# Designing an antibody against an HPt domain-containing protein

The target is an HPt domain-containing protein from Alphaproteobacteria: MSDMLCEETLNELVEQVGAELVATLLVDLADDAGGRVANMQNLLAANDMDELRKEAHTLKSSTGTLGLTLLSEQAAIIERKLVTGEGPEVAPIVPELTKLLEDGLAAANIWIADKV

The starting antibody Fv, with its heavy (H:) and light (L:) chains each numbered sequentially, is: VH: QVQLVQSGAEVKKPGASVKVSCKASGYSLIYNEMHWVRQAPGQRLEWMGWIFPLFGETKYSQKFQGRVTITRDTSASTAYMELSSLRSEDTAVYYCAGEGDGGDNSAPLAYWGQGTLVTVSS VL: DIQMTQSPSTLSASVGDRVTITCRASQSISSFLAWYQQKPGKAPKLLIYDASKLQSGVPSRFSGSGSGTEFTLTISSLQPDDFATYYCQQDYADARTFGQGTKVEIK

Computed backbone of the complex, before any changes:
């Protein structure tokens, strides 16, 4: 089970682009991933598994890039189940994504607060 | 700027193994699938397999039936492909290819290494 | 494995021509199709993904369309830099497969 936040990922990013830009990127992630998770719930309800798979793929990468490794892991699990035809098994996972995102962002915002 | 830099050309005898490396820079290897694709002279591109480095999960083409192993060293930002029991028909250029990150909405095989020529001759 | 079949195998064209290449899948792949350009001695370059999305840095004269089993790559006005071999590739199944390629040659 992956950690909620990978601080090593964030440390490397701060070193590359600075803490102020990383804080901005986290705000941007909150908006983008928030909309994406909401859309994933709608796509699940509509049984649009191909579009759900695409959303999961993007969520995996965007959240992982900013160190939200637990959420990234769950997105990866959703994607793989949809690719292998295990679509019904994502139904209990997708509703949990909102809380995982909120918790991950909260952890990241605490982490960045003493860097800026 | 993303770059995938592969190890140099190799000449091998039938029955040997080869291990090709692919070092990523400007790119988080951990959170993106890394693929291996080969191309024999005058032939189409042929997918060999992928790894998702966060979990170490791999998937391989059935054609390579237990001969291919894809691994990673995330601390070195490097993926590896090892092909064993080489035959003359394994003479090809071997590419690593990475998918686009979250900023480019899941583009498959967006980034390619320069290729590694492996020649298998007696 | 999902078989990908391109047509034509070879195409002769002049600068300025509209070029169309087709790719057929042996089963539905929804929109999970990419197009690549390859020049001799070089790695492939991604042009189009998700059937119709243009990769960053690719000239707008390239476009893609289709879904299901039939897909098209179009070059609206062929340029000297576009003489190359083009491959389609499905990423619907885990076992990715490529078409056999279409070589676009100078007439």

All structures and binding effects here are computed predictions, and none has been tested experimentally.

## H:Y31→R

Can arginine stand in for this CDR-H1 tyrosine? Predicted affinity decreases sharply. The tyrosine hydrogen-bonds to the target's T9 and rests against G64, whereas the variant cannot be placed reliably. A flexible, charged chain may be a poor substitute for a ring lying against a helix.

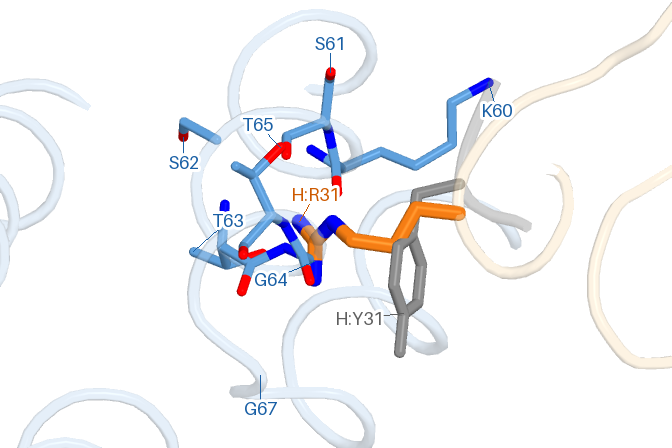
H:Y31→R overlaid on the starting pose near G64 and T65, with the old side chain gray, the new one orange and target residues blue. The close-ups each come from a single predicted structure, whose polar contacts are dashed; the discussion ignores those that don't recur across predictions.

## H:G102→F

What does a ring in CDR-H3 do? The ranking is essentially unchanged. Glycine only grazes the target's T58 and S61, and phenylalanine packs against S61 and S62. These small polar residues may offer it little hydrophobic surface.

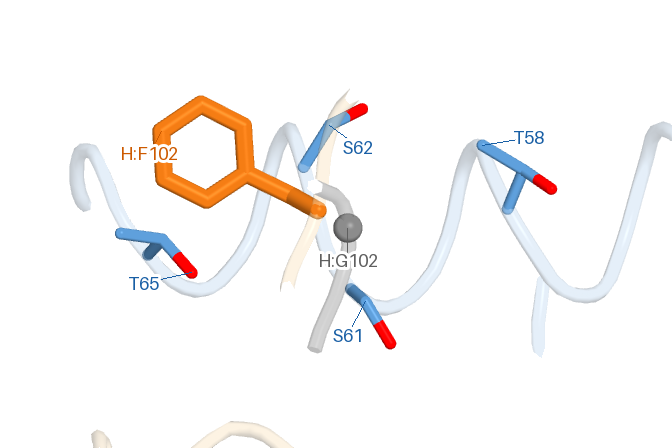
H:G102→F beside the target's S61 and S62.

## H:F55→Y

Does an added hydroxyl in CDR-H2 matter? Predicted affinity holds steady. Phenylalanine lies against the target's E73 and A76. Tyrosine keeps E73 and hydrogen-bonds to the backbone of S72 and E73, but gives up A76, apparently an even trade.

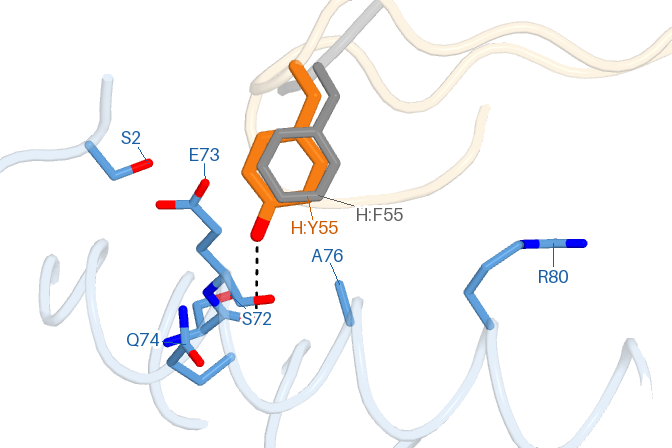
H:F55→Y with the target's S72, E73 and A76.

## H:Y31→N, H:G100→S and L:F32→E

How do polar replacements in CDR-H1, CDR-H3 and CDR-L1 fare? The design ranks far lower, with no dependable pose. H:G100 has no steady contact to lose, but two rings disappear: H:Y31 at the target's T9 and G64, and L:F32 against D50, R53 and K54. Lost packing is plausible, though no single replacement can be blamed.

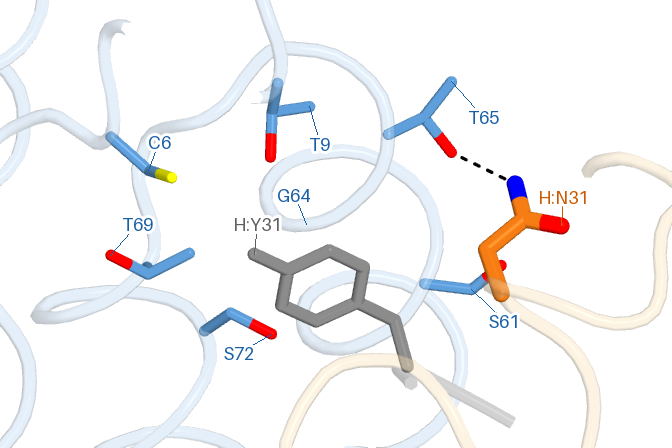
H:Y31→N near the target's T9 and G64.

## H:G100→N, H:S106→I and L:S30→A

What about two larger CDR-H3 residues and a smaller one in CDR-L1? Predicted affinity decreases steeply, and the binding position becomes uncertain. Alanine cannot make the hydrogen bond from L:S30 to the target's D50. H:S106 only brushes K54 and H57, and H:G100 has no lasting contact, so added bulk might instead disturb their loop.

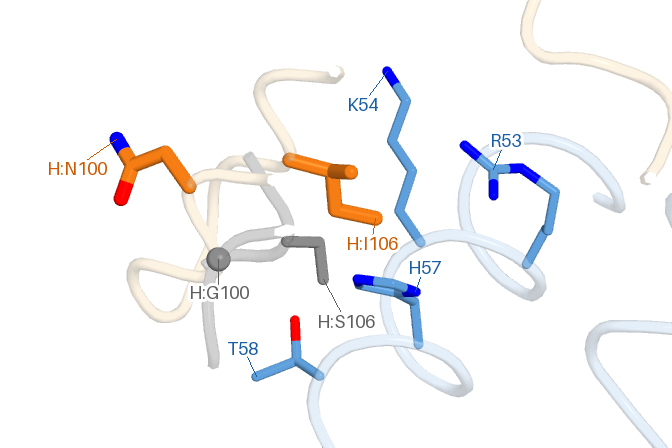
H:S106→I and H:G100→N near the target's K54, H57 and T58.

## H:E57→D

Does shortening this CDR-H2 acid make a difference? The design ranks about level. Glutamate hardly reaches the target's R80, while aspartate forms a salt bridge with it. Such pairs can gain little when both charges are already comfortable in water.

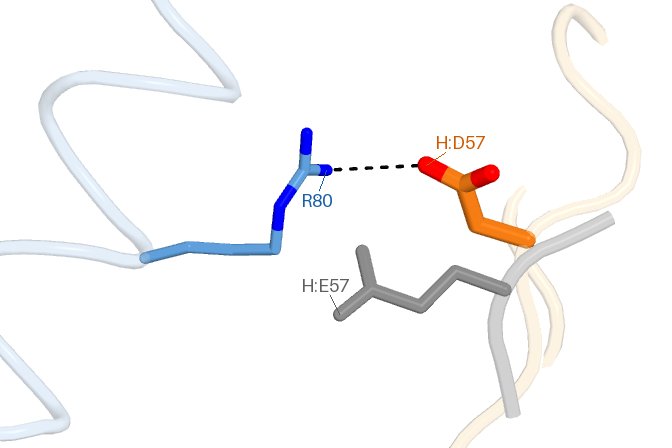
H:E57→D beside the target's R80.

## H:F55→Y, H:D101→N and L:Y92→E

What happens when the CDR-H2 tyrosine joins charge changes in CDR-H3 and CDR-L3? The ranking drops a long way, and no convincing pose emerges. H:F55→Y is neutral alone, which points to the other replacements or the combination. Beforehand, H:D101 just skims the target's S61 and L:Y92 bonds to R53 through its backbone, so the contacts leave the loss unexplained.

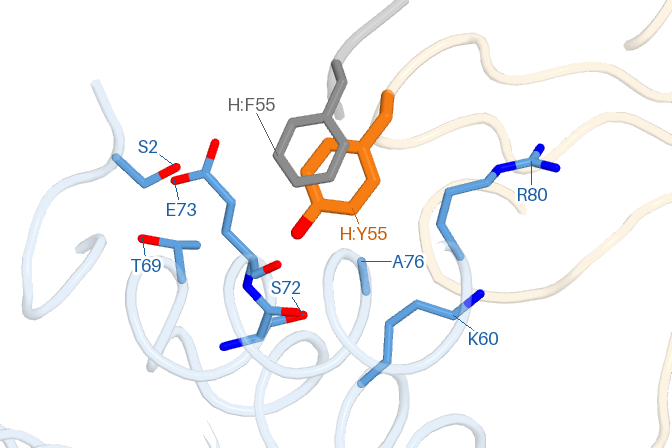
H:F55→Y near the target's S72, E73 and A76.

## L:Y92→H

Can a smaller ring serve in CDR-L3? Predicted affinity stays much the same. Both residues hydrogen-bond to the target's R53 through their backbone, which suggests this contact does not depend on tyrosine.

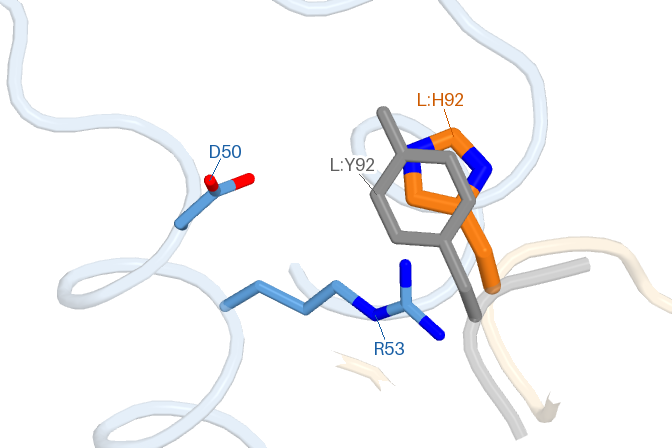
L:Y92→H with the target's D50 and R53.

## H:G102→E, L:S31→D and L:Y92→L

How does the target take to two new acids and a CDR-L3 leucine? This variant ranks much lower and has no trustworthy pose. The original residues graze the target's T58 and S61 (H:G102), hydrogen-bond to K54 (L:S31) and make a backbone bond to R53 (L:Y92). This step cannot separate their effects, and the starting antibody remains the best design so far.

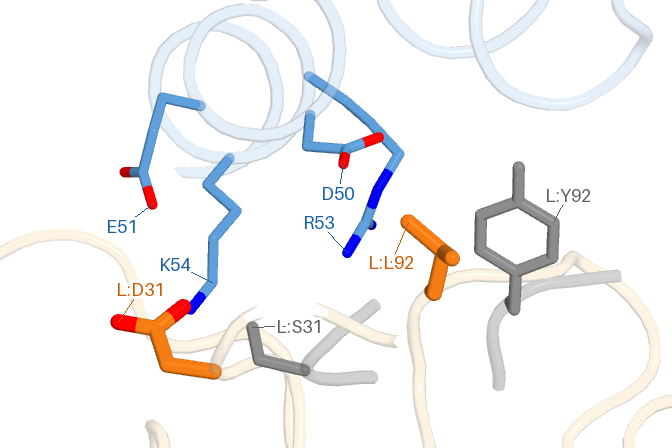
L:Y92→L and L:S31→D near the target's D50, E51, R53 and K54.

## H:S28→P, H:G102→F and H:G103→L

What do a CDR-H1 proline and two hydrophobic CDR-H3 residues do together? Predicted affinity increases greatly, and all three carry forward in the best design so far.

The antibody shifts on the target. H:F102 now packs against L25, S62, T65 and L66. Two positions that lacked steady contacts join in: H:P28 meets L13, and H:L103 lies against D28, L29 and D32 while its backbone bonds to R36. H:Y31 leaves T9 and G64, H:F52 trades A76 for S61, H:L54 reaches G64 and H:F55 gains S72.

Covering the target's leucines probably drives the gain, since it shields greasy surface from water. H:G102→F is neutral alone, so any benefit from the ring seems to need its partners or the shifted pose.

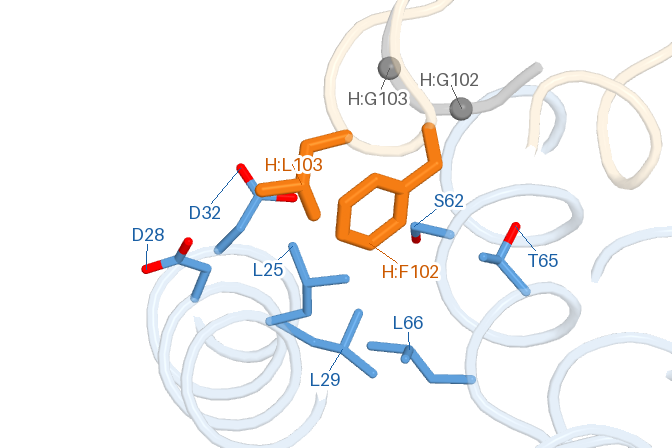
H:G102→F and H:G103→L among the target's L25, D28, L29, D32, T65 and L66.

## H:F52→L, H:N105→L and L:D94→G

How do leucines in CDR-H2 and CDR-H3 fare alongside a CDR-L3 glycine? Predicted affinity decreases markedly from the new best. H:L52 keeps the target's K60 but loses S61. H:N105 hydrogen-bonds to T58 and S61, whereas leucine offers only a backbone bond to T58 and packing on S61. These hydroxyl-bearing residues may prefer a polar partner.

L:G94 gives up a faint contact with V83. Elsewhere, H:F55 leaves S72 and the framework residue H:T74 loses its hydrogen bond to E12.

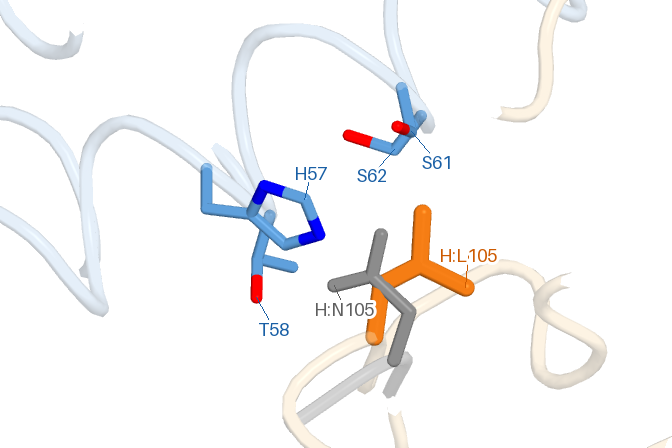
H:N105→L beside the target's T58 and S61.

## H:F52→N, H:L54→A and L:A93→G

Can CDR-H2 and CDR-L3 manage with smaller side chains? The design ranks far lower. Position H:52 loses the target's K60 and S61, and H:54 goes from packing on G64 to grazing T65. L:93 has no steady contact either way. H:F55 also leaves E73, the H:T74 bond to E12 breaks, and L:K53 comes near the like-charged K54. Thinner CDR-H2 packing is a likely contributor.

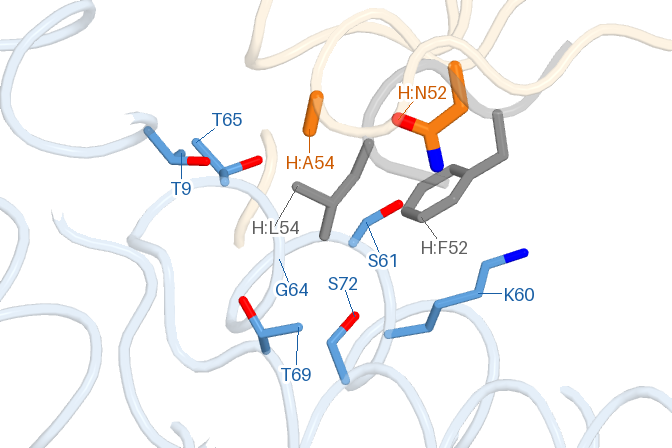
H:L54→A and H:F52→N near the target's K60, S61, G64 and T65.

## H:F102→K, H:S106→T and L:Y92→E

What follows from a lysine and a threonine in CDR-H3 plus a CDR-L3 glutamate? Predicted affinity decreases. Lysine holds none of the ring's contacts with the target's L25, S62, T65 and L66, as might be expected of a charge at a largely hydrophobic patch. H:N105 also loses its bonds to T58 and S61, and L:D50 its salt bridge to K54.

Several gains fail to compensate. H:T106 packs on H57 and T58 and bonds to T58, L:E92 adds a salt bridge to R53, H:N32 bonds to T65, and H:L103 reaches S62.

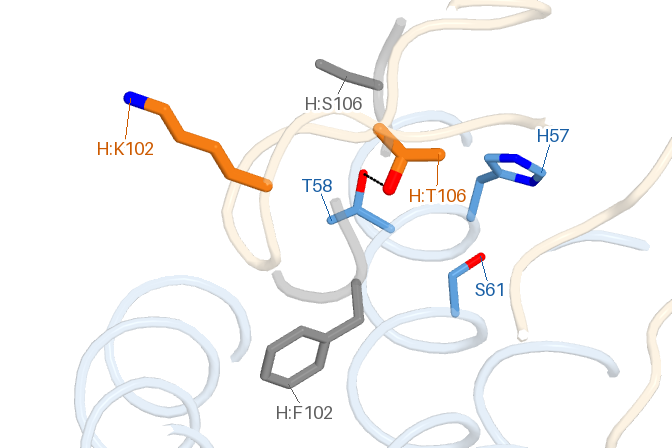
H:F102→K and H:S106→T near the target's H57, T58 and S61, with the earlier binder overlaid on the variant's pose.

## L:S31→D

What does this CDR-L1 aspartate do by itself? The design ranks higher and becomes the best design so far. Serine's hydrogen bond to the target's K54 turns into a salt bridge, which seems to outweigh repulsion from nearby E51. The same replacement appears in an earlier, much lower-ranked trio on the starting antibody, so a group's result says little about each member.

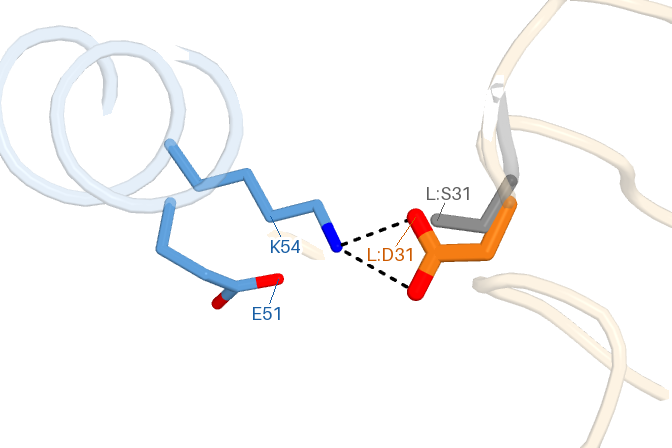
L:S31→D with the target's E51 and K54.

## H:E33→D, H:F55→L and H:A107→L

What comes of one replacement in each heavy-chain CDR? Predicted affinity decreases substantially. H:D33 preserves the salt bridge to the target's K60, and H:L107 gains packing on H57, but H:L55 keeps only E73 and loses S72. H:F52 also leaves S61, H:T74 loses its E12 bond, and H:E99 stops packing on H57. The new leucine may displace H:E99, though the causes remain entangled.

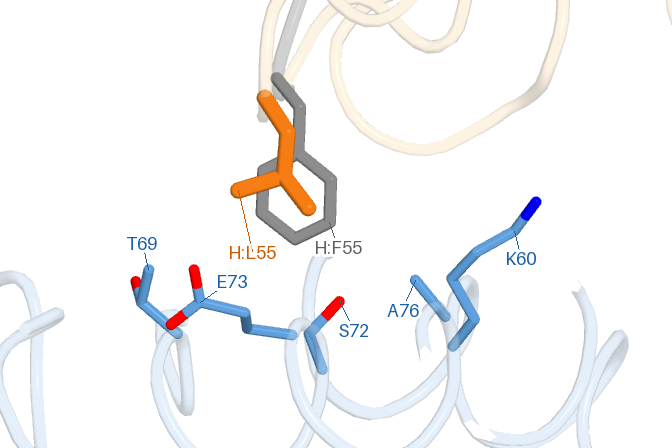
H:F55→L near the target's S72 and E73.

## H:F52→N

How does this CDR-H2 asparagine fare alone? It ranks lower. Phenylalanine packs against the target's K60 and S61, while asparagine scarcely reaches K60. The broad ring probably covers lysine's hydrocarbon stem in a way a short amide cannot.

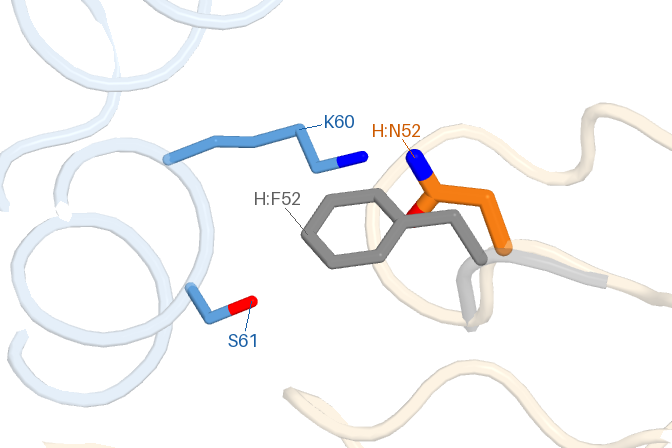
H:F52→N beside the target's K60 and S61.

## H:E57→V

Can valine take the place of the CDR-H2 glutamate? Predicted affinity decreases. The slight contact with the target's R80 vanishes, as does the H:T74 bond to E12. Aspartate is tolerated here in the starting antibody, so a negative charge may matter, although so faint a contact does not fully explain the drop.

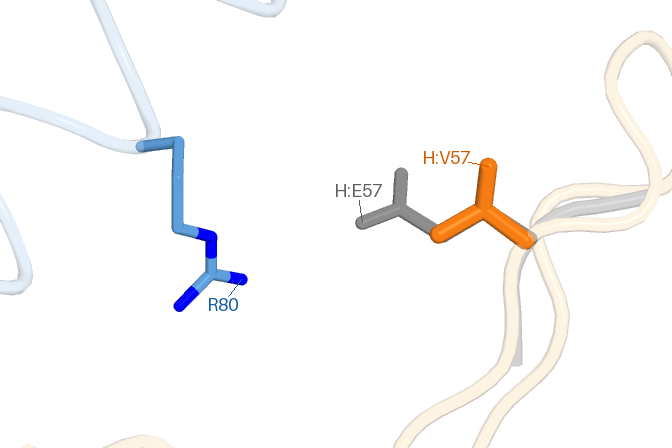
H:E57→V near the target's R80.

## What this target wants from a binder

The best design overall carries H:S28→P, H:G102→F, H:G103→L and L:S31→D. It ranks far higher than the start and has a confidently modeled interface.

Its sequence is: VH: QVQLVQSGAEVKKPGASVKVSCKASGYPLIYNEMHWVRQAPGQRLEWMGWIFPLFGETKYSQKFQGRVTITRDTSASTAYMELSSLRSEDTAVYYCAGEGDFLDNSAPLAYWGQGTLVTVSS VL: DIQMTQSPSTLSASVGDRVTITCRASQSISDFLAWYQQKPGKAPKLLIYDASKLQSGVPSRFSGSGSGTEFTLTISSLQPDDFATYYCQQDYADARTFGQGTKVEIK

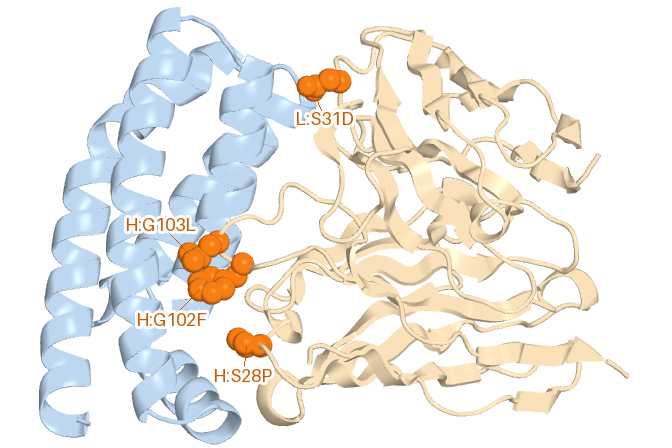
The final complex, with the target pale blue, the antibody pale orange and side chains that differ from the start as orange spheres.

The predictions favor hydrophobic cover for the target's L13, L25, L29 and L66, supplied by H:P28, H:F102 and H:L103, with H:Y27 also on L25. They favor an aromatic ring at H:52 against K60 and S61, and appear to like bulk at H:54 over G64 and a ring at H:55 beside S72 and E73.

Around that packing, the preferred model pairs acids with lysines: H:E33 with K60, and L:D31 and L:D50 with K54. L:F32 lies across the target's D50, R53 and K54, while the backbones of L:D91 and L:Y92 hold R53. Polar side chains supply hydrogen bonds, from H:N105 to T58 and S61, H:E99 to H57, L:S30 to D50, and framework H:T74 and H:S77 to E12 and Q16.

The predictions argue against asparagine at H:52, valine at H:57 and, in the starting pose, arginine at H:31. On evidence from combined replacements only, they also discourage a charge at H:102 and leucine at H:105. An extra contact alone often leaves predicted affinity unchanged, and the largest gain comes when hydrophobic side chains reach the target's leucines together.